# A helical minibinder on human MAD2A

The starting design was a 68-residue minibinder with two helices. Its second helix made most of the contacts, lying against a helix, a strand and nearby loops of the human mitotic spindle assembly checkpoint protein MAD2A.

Target sequence: ALQLSREQGITLRGSAEIVAEFFSFGINSILYQRGIYPSETFTRVQKYGLTLLVTTDLELIKYLNNVVEQLKDWLYKCSVQKLVVVISNIESGEVLERWQFDIECDKTAKDDSAPREKSQKAIQDEIRSVIRQITATVTFLPLLEVSCSFDLLIYTDKDLVVPEKWEESGPQFITNSEEVRLRSFTTTIHKVNSMVAYKIPVND

Starting binder: NDEEIEENERRFREAFADFERALQAYEDFLRSGSGDEEERRRLYHAAGMAYLRARVIWLILRFQYALQ

A model of the two together, with the target as the first chain:
Amino acid sequence: ALQLSREQGITLRGSAEIVAEFFSFGINSILYQRGIYPSETFTRVQKYGLTLLVTTDLELIKYLNNVVEQLKDWLYKCSVQKLVVVISNIESGEVLERWQFDIECDKTAKDDSAPREKSQKAIQDEIRSVIRQITATVTFLPLLEVSCSFDLLIYTDKDLVVPEKWEESGPQFITNSEEVRLRSFTTTIHKVNSMVAYKIPVND
Amino acid sequence: NDEEIEENERRFREAFADFERALQAYEDFLRSGSGDEEERRRLYHAAGMAYLRARVIWLILRFQYALQ
């Protein structure tokens, strides 16, 4: 071919890295947009053609780096089914909001290492659309008027990773809730389907 | 590794103690009957942030334990 800029397609490892990277930025966006951490603890970066916010909190960076690195391995092995961000009232323990990312993997990519035909730009554009939709969706979610904490629940083929002493694995259901489906993206090897469920405030 | 886990366990205990002190300060303020809403919010927020720090260290430990 005469095109020197044509890159090879997407491999299983490349796909795993792309999807893990999405979760790093996606989780940061949720924590920033929902005010779980103070806005001044985030810094601006350019990614996916957007200005995004990423944490400068050292403990959170450490935690998210550990998660992202392990996610790459699980994605490469096609052994992760979903990642859930749970947001709870610190004082009461009540779950107020959950962001769910269902992950599909084409396991035939484990047996056939031939790159799949989809440009990285096309994938980046789809991811940009999902992140923009997270931001847009936040604008109509109820204001979180209490101090909140979060948890990341990762469902794998082997076991759910759950805390024993910090009983965050209890009921995740939200009473009087609404659900919003978000756009999906696919690398052709992995597909990520996103949604958020949130508690409807009782106003008067 | 075990050394990293032990260090994180120490950091968790320290962060949790900090949270307990912040929570105690908030509760003591409420019992005082002051009515100073700005101070109440400051203490409430401080306790929440201390909780978050301890929680994230615990989440790191949970993740490390699960992978052993």

All structures, and all verdicts on stronger, weaker or unchanged binding, were computed rather than measured. Each trial was compared with the parent, the best design up to that point. Below, target residues are labelled as such; the rest are the binder's.

## Along the second helix

Trial 1 was p.Met49Trp + p.Leu52Phe + p.Arg62Trp + p.Phe63Tyr. Met49 and Leu52 had covered the target's Ile36–Pro38 loop, Arg62 had paired with target Asp151, and Phe63 had rested on the target helix. The predicted effect was strongly negative, and no reliable pose emerged. Excess bulk may explain it, but no single substitution can be blamed.

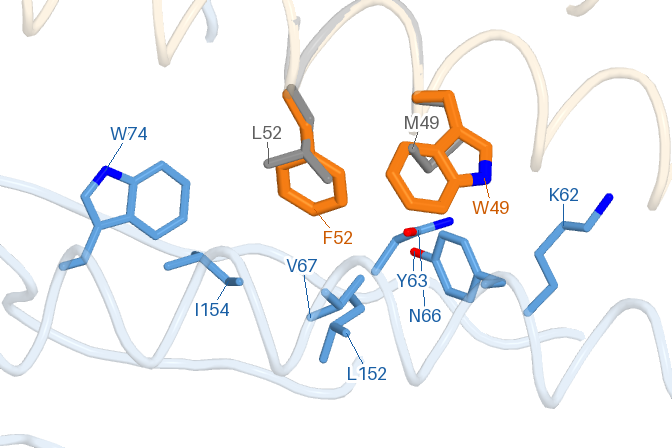
The p.Leu52Phe + p.Met49Trp sites, old binder overlaid on the new pose, with old side chains gray, new ones orange and target residues, including Tyr63 and Trp74, blue. Each close-up shows one of several predicted models, with close polar atoms joined by dashes; the discussion ignores those that don't recur across predictions.

Trial 2 combined p.Glu6Ala + p.Arg55Asn + p.Phe63Leu + p.Tyr65Arg. Arg55 had bonded to the target's Phe150 backbone and Asp151, and Phe63 had touched target Asn66, Val67, Gln70 and Trp74; the others had no lasting contacts. The variant underperformed in silico. Asn55 kept the backbone bond and reached target Lys165 and Trp166 but lost the salt bridge, while Leu63 missed target Gln70 and Trp74. Either loss could have mattered.

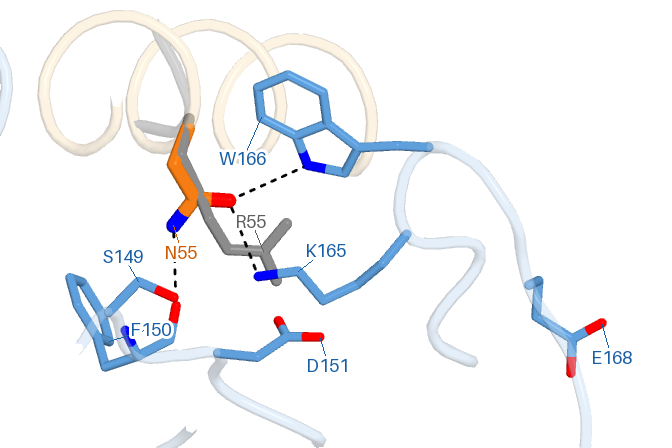
The p.Arg55Asn site with target Phe150, Asp151, Lys165 and Trp166.

Trial 3 isolated p.Arg55Asn, replacing that same strand-bound arginine. Its predicted effect was strongly negative, and the binder could not be placed reliably. This parent apparently needed something asparagine lacked, though the contacts do not explain why trial 2 suffered less.

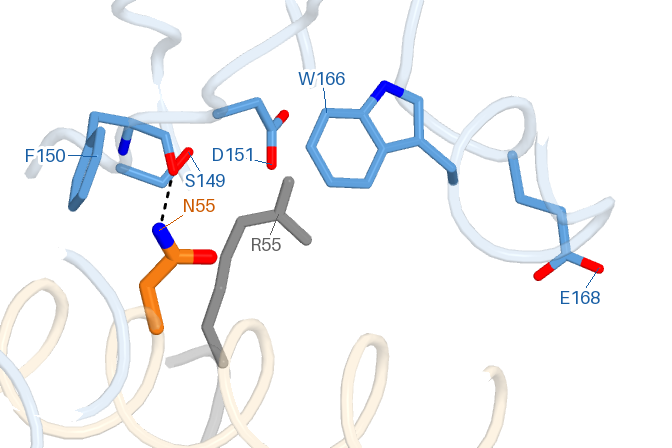
The p.Arg55Asn site with target Ser149, Phe150 and Asp151.

Trial 4 made p.Phe16Ile + p.Tyr51Ile + p.Ile60Asn + p.Phe63Thr. Phe16 had no regular target partner, Tyr51 had touched target Ile90 and Ser149, and Ile60 and Phe63 had lined the target helix. It underperformed badly in silico, leaving the pose uncertain. Two smaller, polar side chains may have undermined the helix packing.

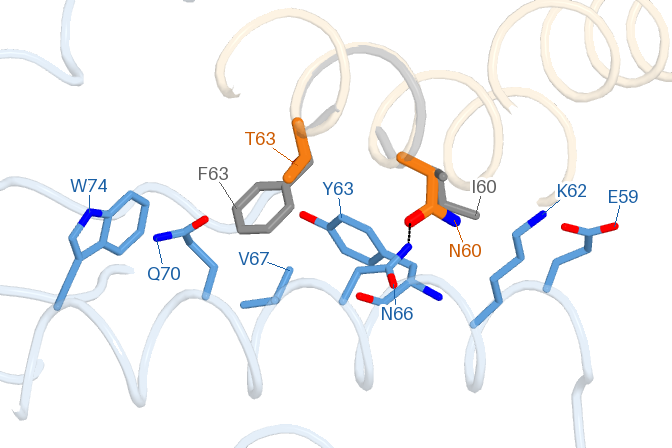
The p.Ile60Asn + p.Phe63Thr sites with target Tyr63, Val67 and Trp74.

## The target strand and adjoining loops

Trial 5, p.Tyr44Glu, replaced a tyrosine that lay against target Ser147 and hydrogen-bonded to its backbone. The predicted effect was slightly negative. Glu44 only grazed that serine, suggesting a modest contribution from the tyrosine.

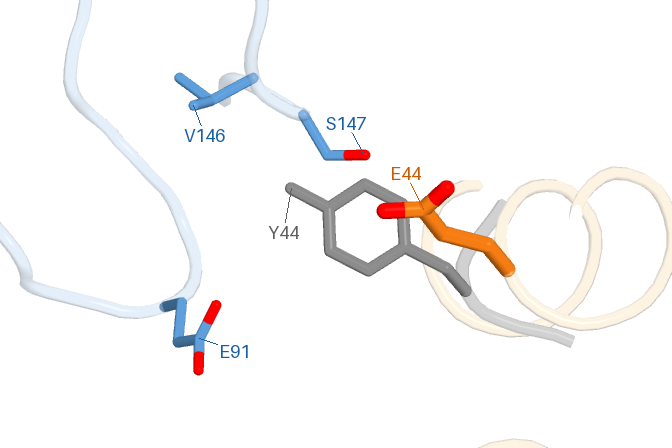
The p.Tyr44Glu site with target Glu91, Val146 and Ser147.

Trial 6, p.Tyr44Glu + p.Arg55His, changed both that tyrosine and the arginine paired with target Asp151. It roughly matched the parent in silico. His55 kept the bond to the target's Phe150 backbone without the salt bridge, so that bridge seemed dispensable here.

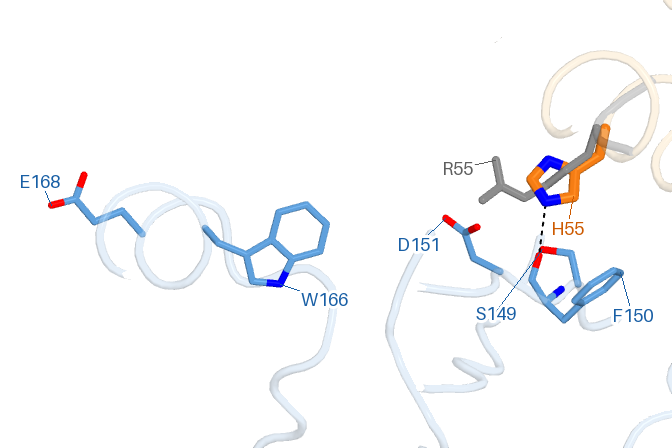
The p.Arg55His site with target Phe150 and Asp151.

Trial 7 was p.Gly48Lys, at a glycine that scarcely reached target Ile90 and Ser147. It outperformed the parent in silico and was carried forward. Lys48 packed against target Ser147, Tyr44 rearranged its hydrogen bond to that serine, and His45 met target Pro38. The long side chain probably filled unused space.

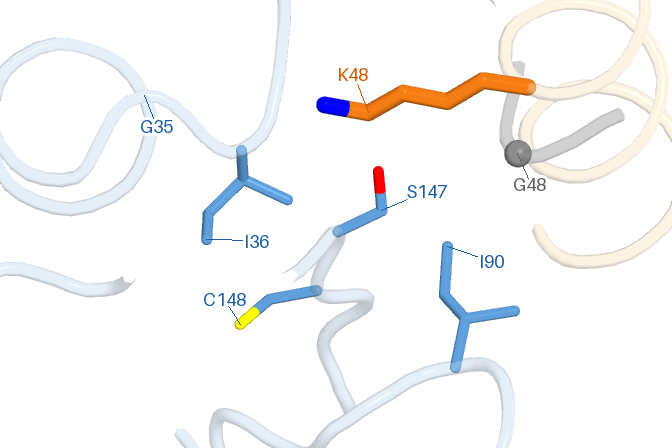
The p.Gly48Lys site with target Ile36, Ile90 and Ser147.

Trial 8 made p.Arg11Lys + p.Leu52Val + p.Arg55Asn + p.Leu59Arg. The old residues' target partners were, respectively, Glu59; Tyr37 and Ser149; Phe150 and Asp151; and Tyr63 and Phe150. A large negative effect was predicted, with no dependable pose. Placing a charge against the aromatic pair was one plausible cause.

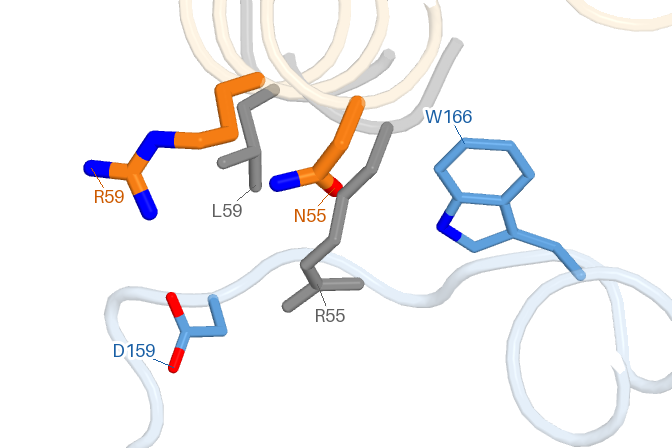
The p.Arg55Asn + p.Leu59Arg sites, old binder overlaid on the new pose, with target Asp159 and Trp166.

Trial 9, p.Tyr51Leu + p.Arg62Lys, altered the partners of target Ile90 and Asp151. The pair underperformed in silico. Both contacts survived, leaving the cause unclear, although Val56 lost target Tyr63.

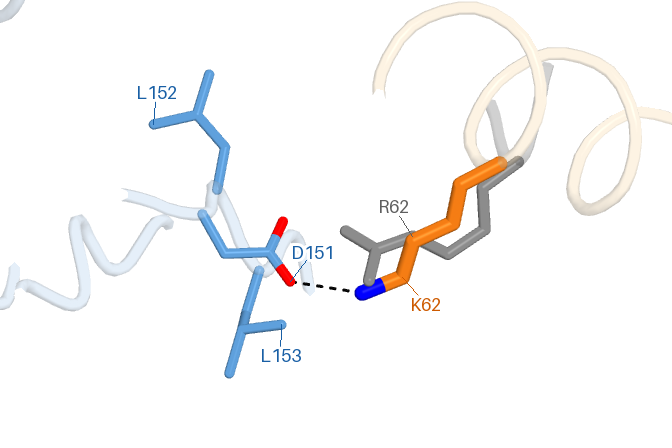
The p.Arg62Lys site with target Asp151, Leu152 and Leu153.

## The binder's tip and the interface centre

Trial 10, p.Asp2Glu, lengthened a residue with no persistent target contact. The predicted effect was neutral, and the parent stayed. Glu2 also found no partner, which probably explains the indifference.

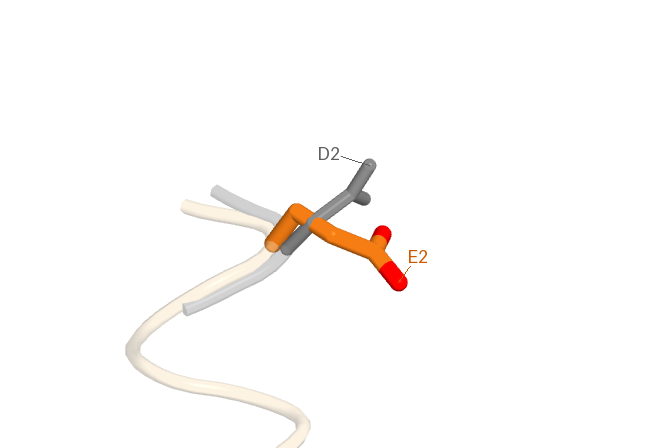
The p.Asp2Glu site, with no target residue near enough to draw.

Trial 11 was p.Tyr51Ile + p.Arg55His, at residues touching target Ile90 and target Phe150 and Asp151, respectively. The predicted effect was negative. Ile51 still touched target Ile90, and His55 traded the salt bridge for a hydrogen bond. Since histidine was tolerated in trial 6, suspicion falls on losing the Tyr51 ring, though that was not isolated.

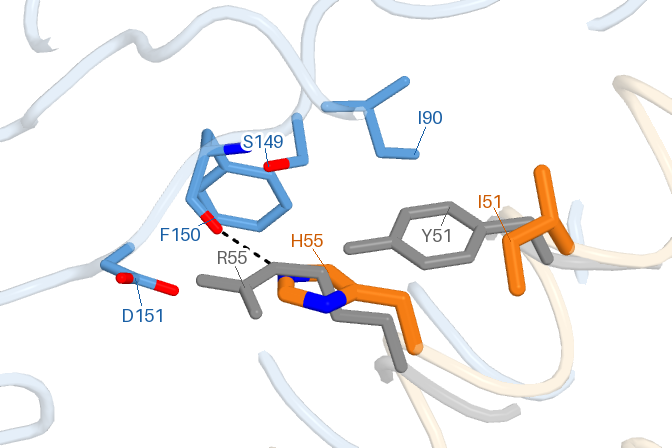
The p.Arg55His + p.Tyr51Ile sites with target Ile90, Phe150 and Asp151.

Trial 12, p.Leu59Lys, replaced the leucine resting on target Tyr63 and Phe150. It underperformed in silico. Lys59 kept both contacts, paired with target Asp151 and bonded to the target's Phe150 backbone, while Arg55 lost its own bond there. Stripping water from a charge beside two rings may have cost more than the new bonds returned.

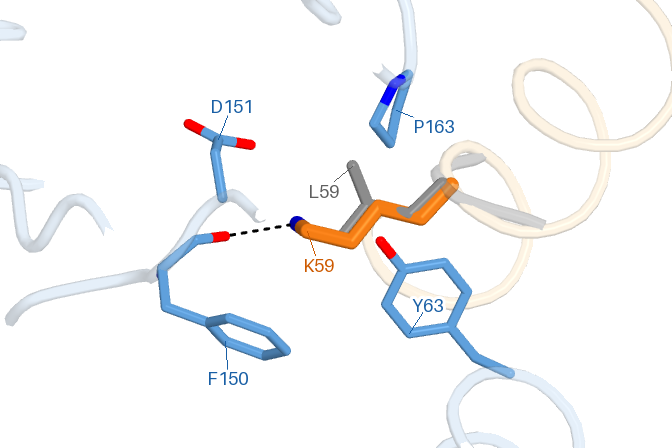
The p.Leu59Lys site with target Tyr63, Phe150, Asp151 and Pro163.

## Against the target helix

Trial 13 made p.Ile57Ser + p.Ile60Tyr. Ile57 had leaned on target Glu59, and Ile60 on target Lys62 and Tyr63. The predicted effect was strongly negative. Ser57 and Tyr60 formed hydrogen bonds, but the binder shifted, losing Arg11's salt bridge and Arg55's backbone bond. Perhaps the ring did not fit the original pose, or serine packed too little.

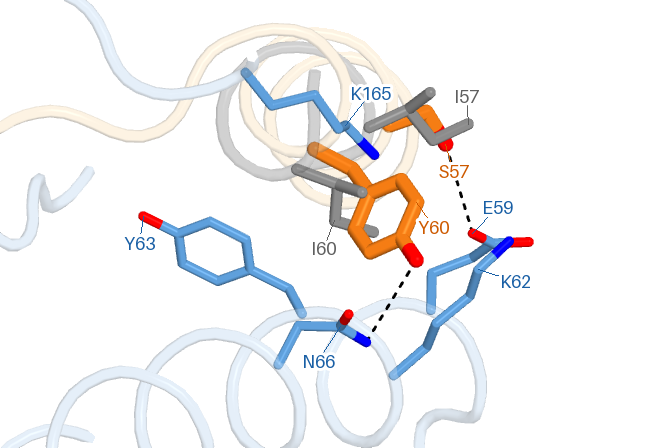
The p.Ile60Tyr + p.Ile57Ser sites with target Glu59, Tyr63, Asn66 and Lys165.

Trial 14, p.Ile60Met + p.Gln64Leu, changed the isoleucine on target Lys62 and Tyr63 and a glutamine without stable contacts. The predicted effect was positive, and this became the parent. Met60 kept both partners and added target Asn66, while Leu64 stayed unengaged. Methionine's flexible reach is a plausible reason, though the substitutions were not separated.

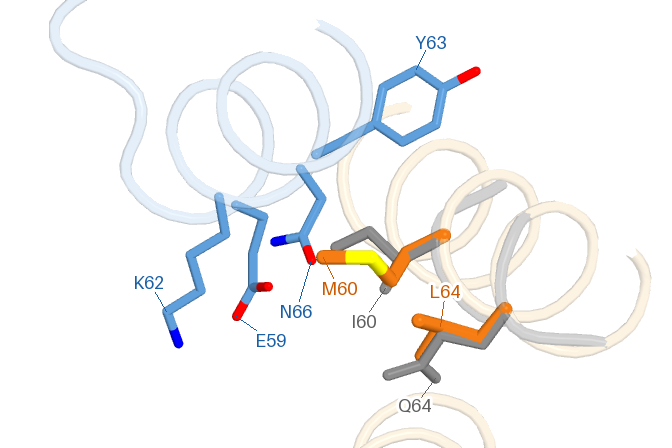
The p.Ile60Met + p.Gln64Leu sites with target Lys62, Tyr63 and Asn66.

Trial 15 combined p.Glu4Ser + p.Arg11Lys + p.Ile57Asn + p.Leu59Arg. Glu4 had brushed target Asn66, Arg11 and Ile57 had engaged target Glu59, and Leu59 had covered the aromatic pair. It underperformed heavily in silico. Lys11 lost the salt bridge yet stayed near target Lys62, Asn57 swapped packing for a hydrogen bond, and Arg59 left target Phe150 for target Asp151. Lost packing and uncompensated repulsion may both have contributed.

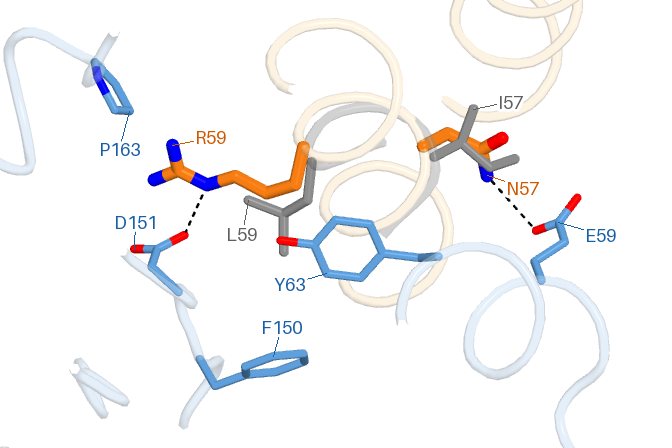
The p.Leu59Arg + p.Ile57Asn sites with target Glu59, Tyr63, Phe150 and Asp151.

## The strand edge and the rim

Trial 16 made p.Glu3Ala + p.Arg55Asn + p.Leu61Val + p.Tyr65Arg. Only Arg55 had consistent contacts, with the target's Ser149 and Phe150 backbone. The variant slightly outperformed the parent in silico and replaced it. Asn55 retained the backbone bond, and Tyr51 regained target Ser149. Arg55 had already lost its salt bridge in this parent, perhaps making asparagine easier to accept, but the gain cannot be assigned to one substitution.

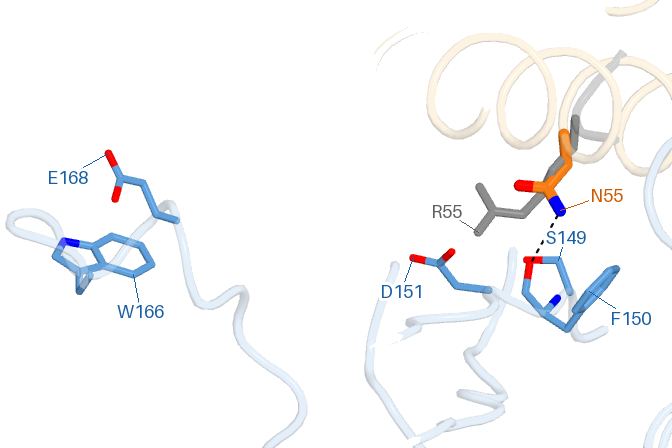
The p.Arg55Asn site with target Ser149, Phe150 and Trp166.

Trial 17 was p.Tyr44Gln + p.Met49Phe + p.Met60Trp + p.Leu67Glu. The respective target partners had been Ser147; Pro38; Lys62, Tyr63 and Asn66; and Gln70 and Trp74. A negative effect was predicted. Trp60 kept its partners, but the other three largely lost theirs, so erosion at both ends of the interface seems a likely cause.

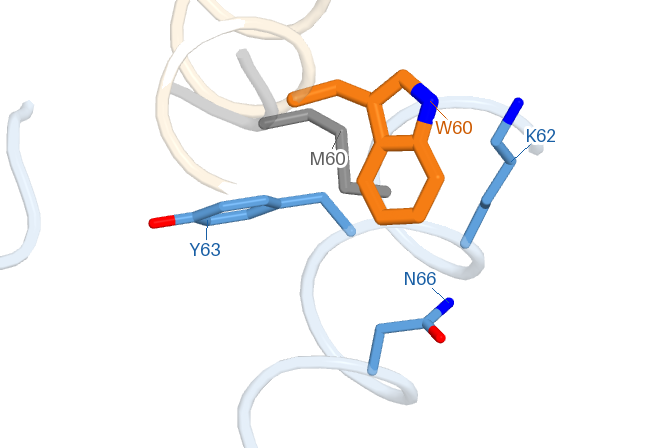
The p.Met60Trp site with target Lys62, Tyr63 and Asn66.

Trial 18, p.Lys48Gln + p.Ile57Val, changed residues resting on target Ser147 and Glu59. It ran about level with the parent in silico and was not kept. Both contacts persisted, and Gln48 added a hydrogen bond to the serine, suggesting that reach mattered more than charge there.

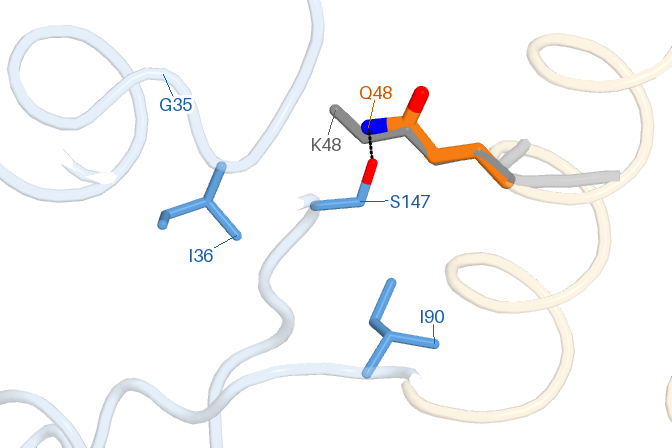
The p.Lys48Gln site with target Ile36, Ile90 and Ser147.

## The whole interface

The best design came from trial 16 and far outperformed the start in silico, with a confidently predicted interface. It carried p.Glu3Ala + p.Gly48Lys + p.Arg55Asn + p.Ile60Met + p.Leu61Val + p.Gln64Leu + p.Tyr65Arg.

Final binder: NDAEIEENERRFREAFADFERALQAYEDFLRSGSGDEEERRRLYHAAKMAYLRANVIWLMVRFLRALQ

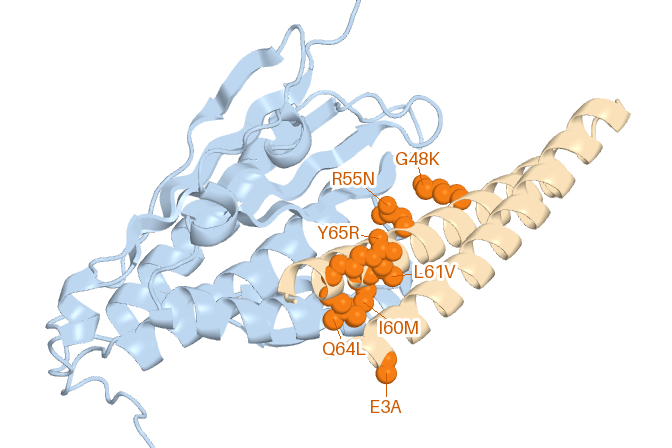
The final complex, with the target pale blue, the binder pale orange and side chains differing from the start as orange spheres.

The predictions favored a nonpolar face on the second helix: Leu52 on the target's Ile36 and Tyr37, Val56 and Leu59 around its Tyr63 and Phe150, a flexible Met60 reaching its Asn66, and Phe63 and Leu67 over its Gln70 and Trp74. Near the target's Ser147 and Ile90, they favored a long side chain at binder position 48 and, more tentatively, tyrosines at 44 and 51.

Among polar contacts, the favored design paired Arg11 and Arg53 with target Glu59, and Arg62 with target Asp151. Binder position 55 hydrogen-bonded to the target's Phe150 backbone, with asparagine acceptable only in some backgrounds. The predictions disfavored positive charge at binder position 59 and, on evidence from combined substitutions, small polar residues at 57, 60 and 63 or large rings at 49, 52 and 60.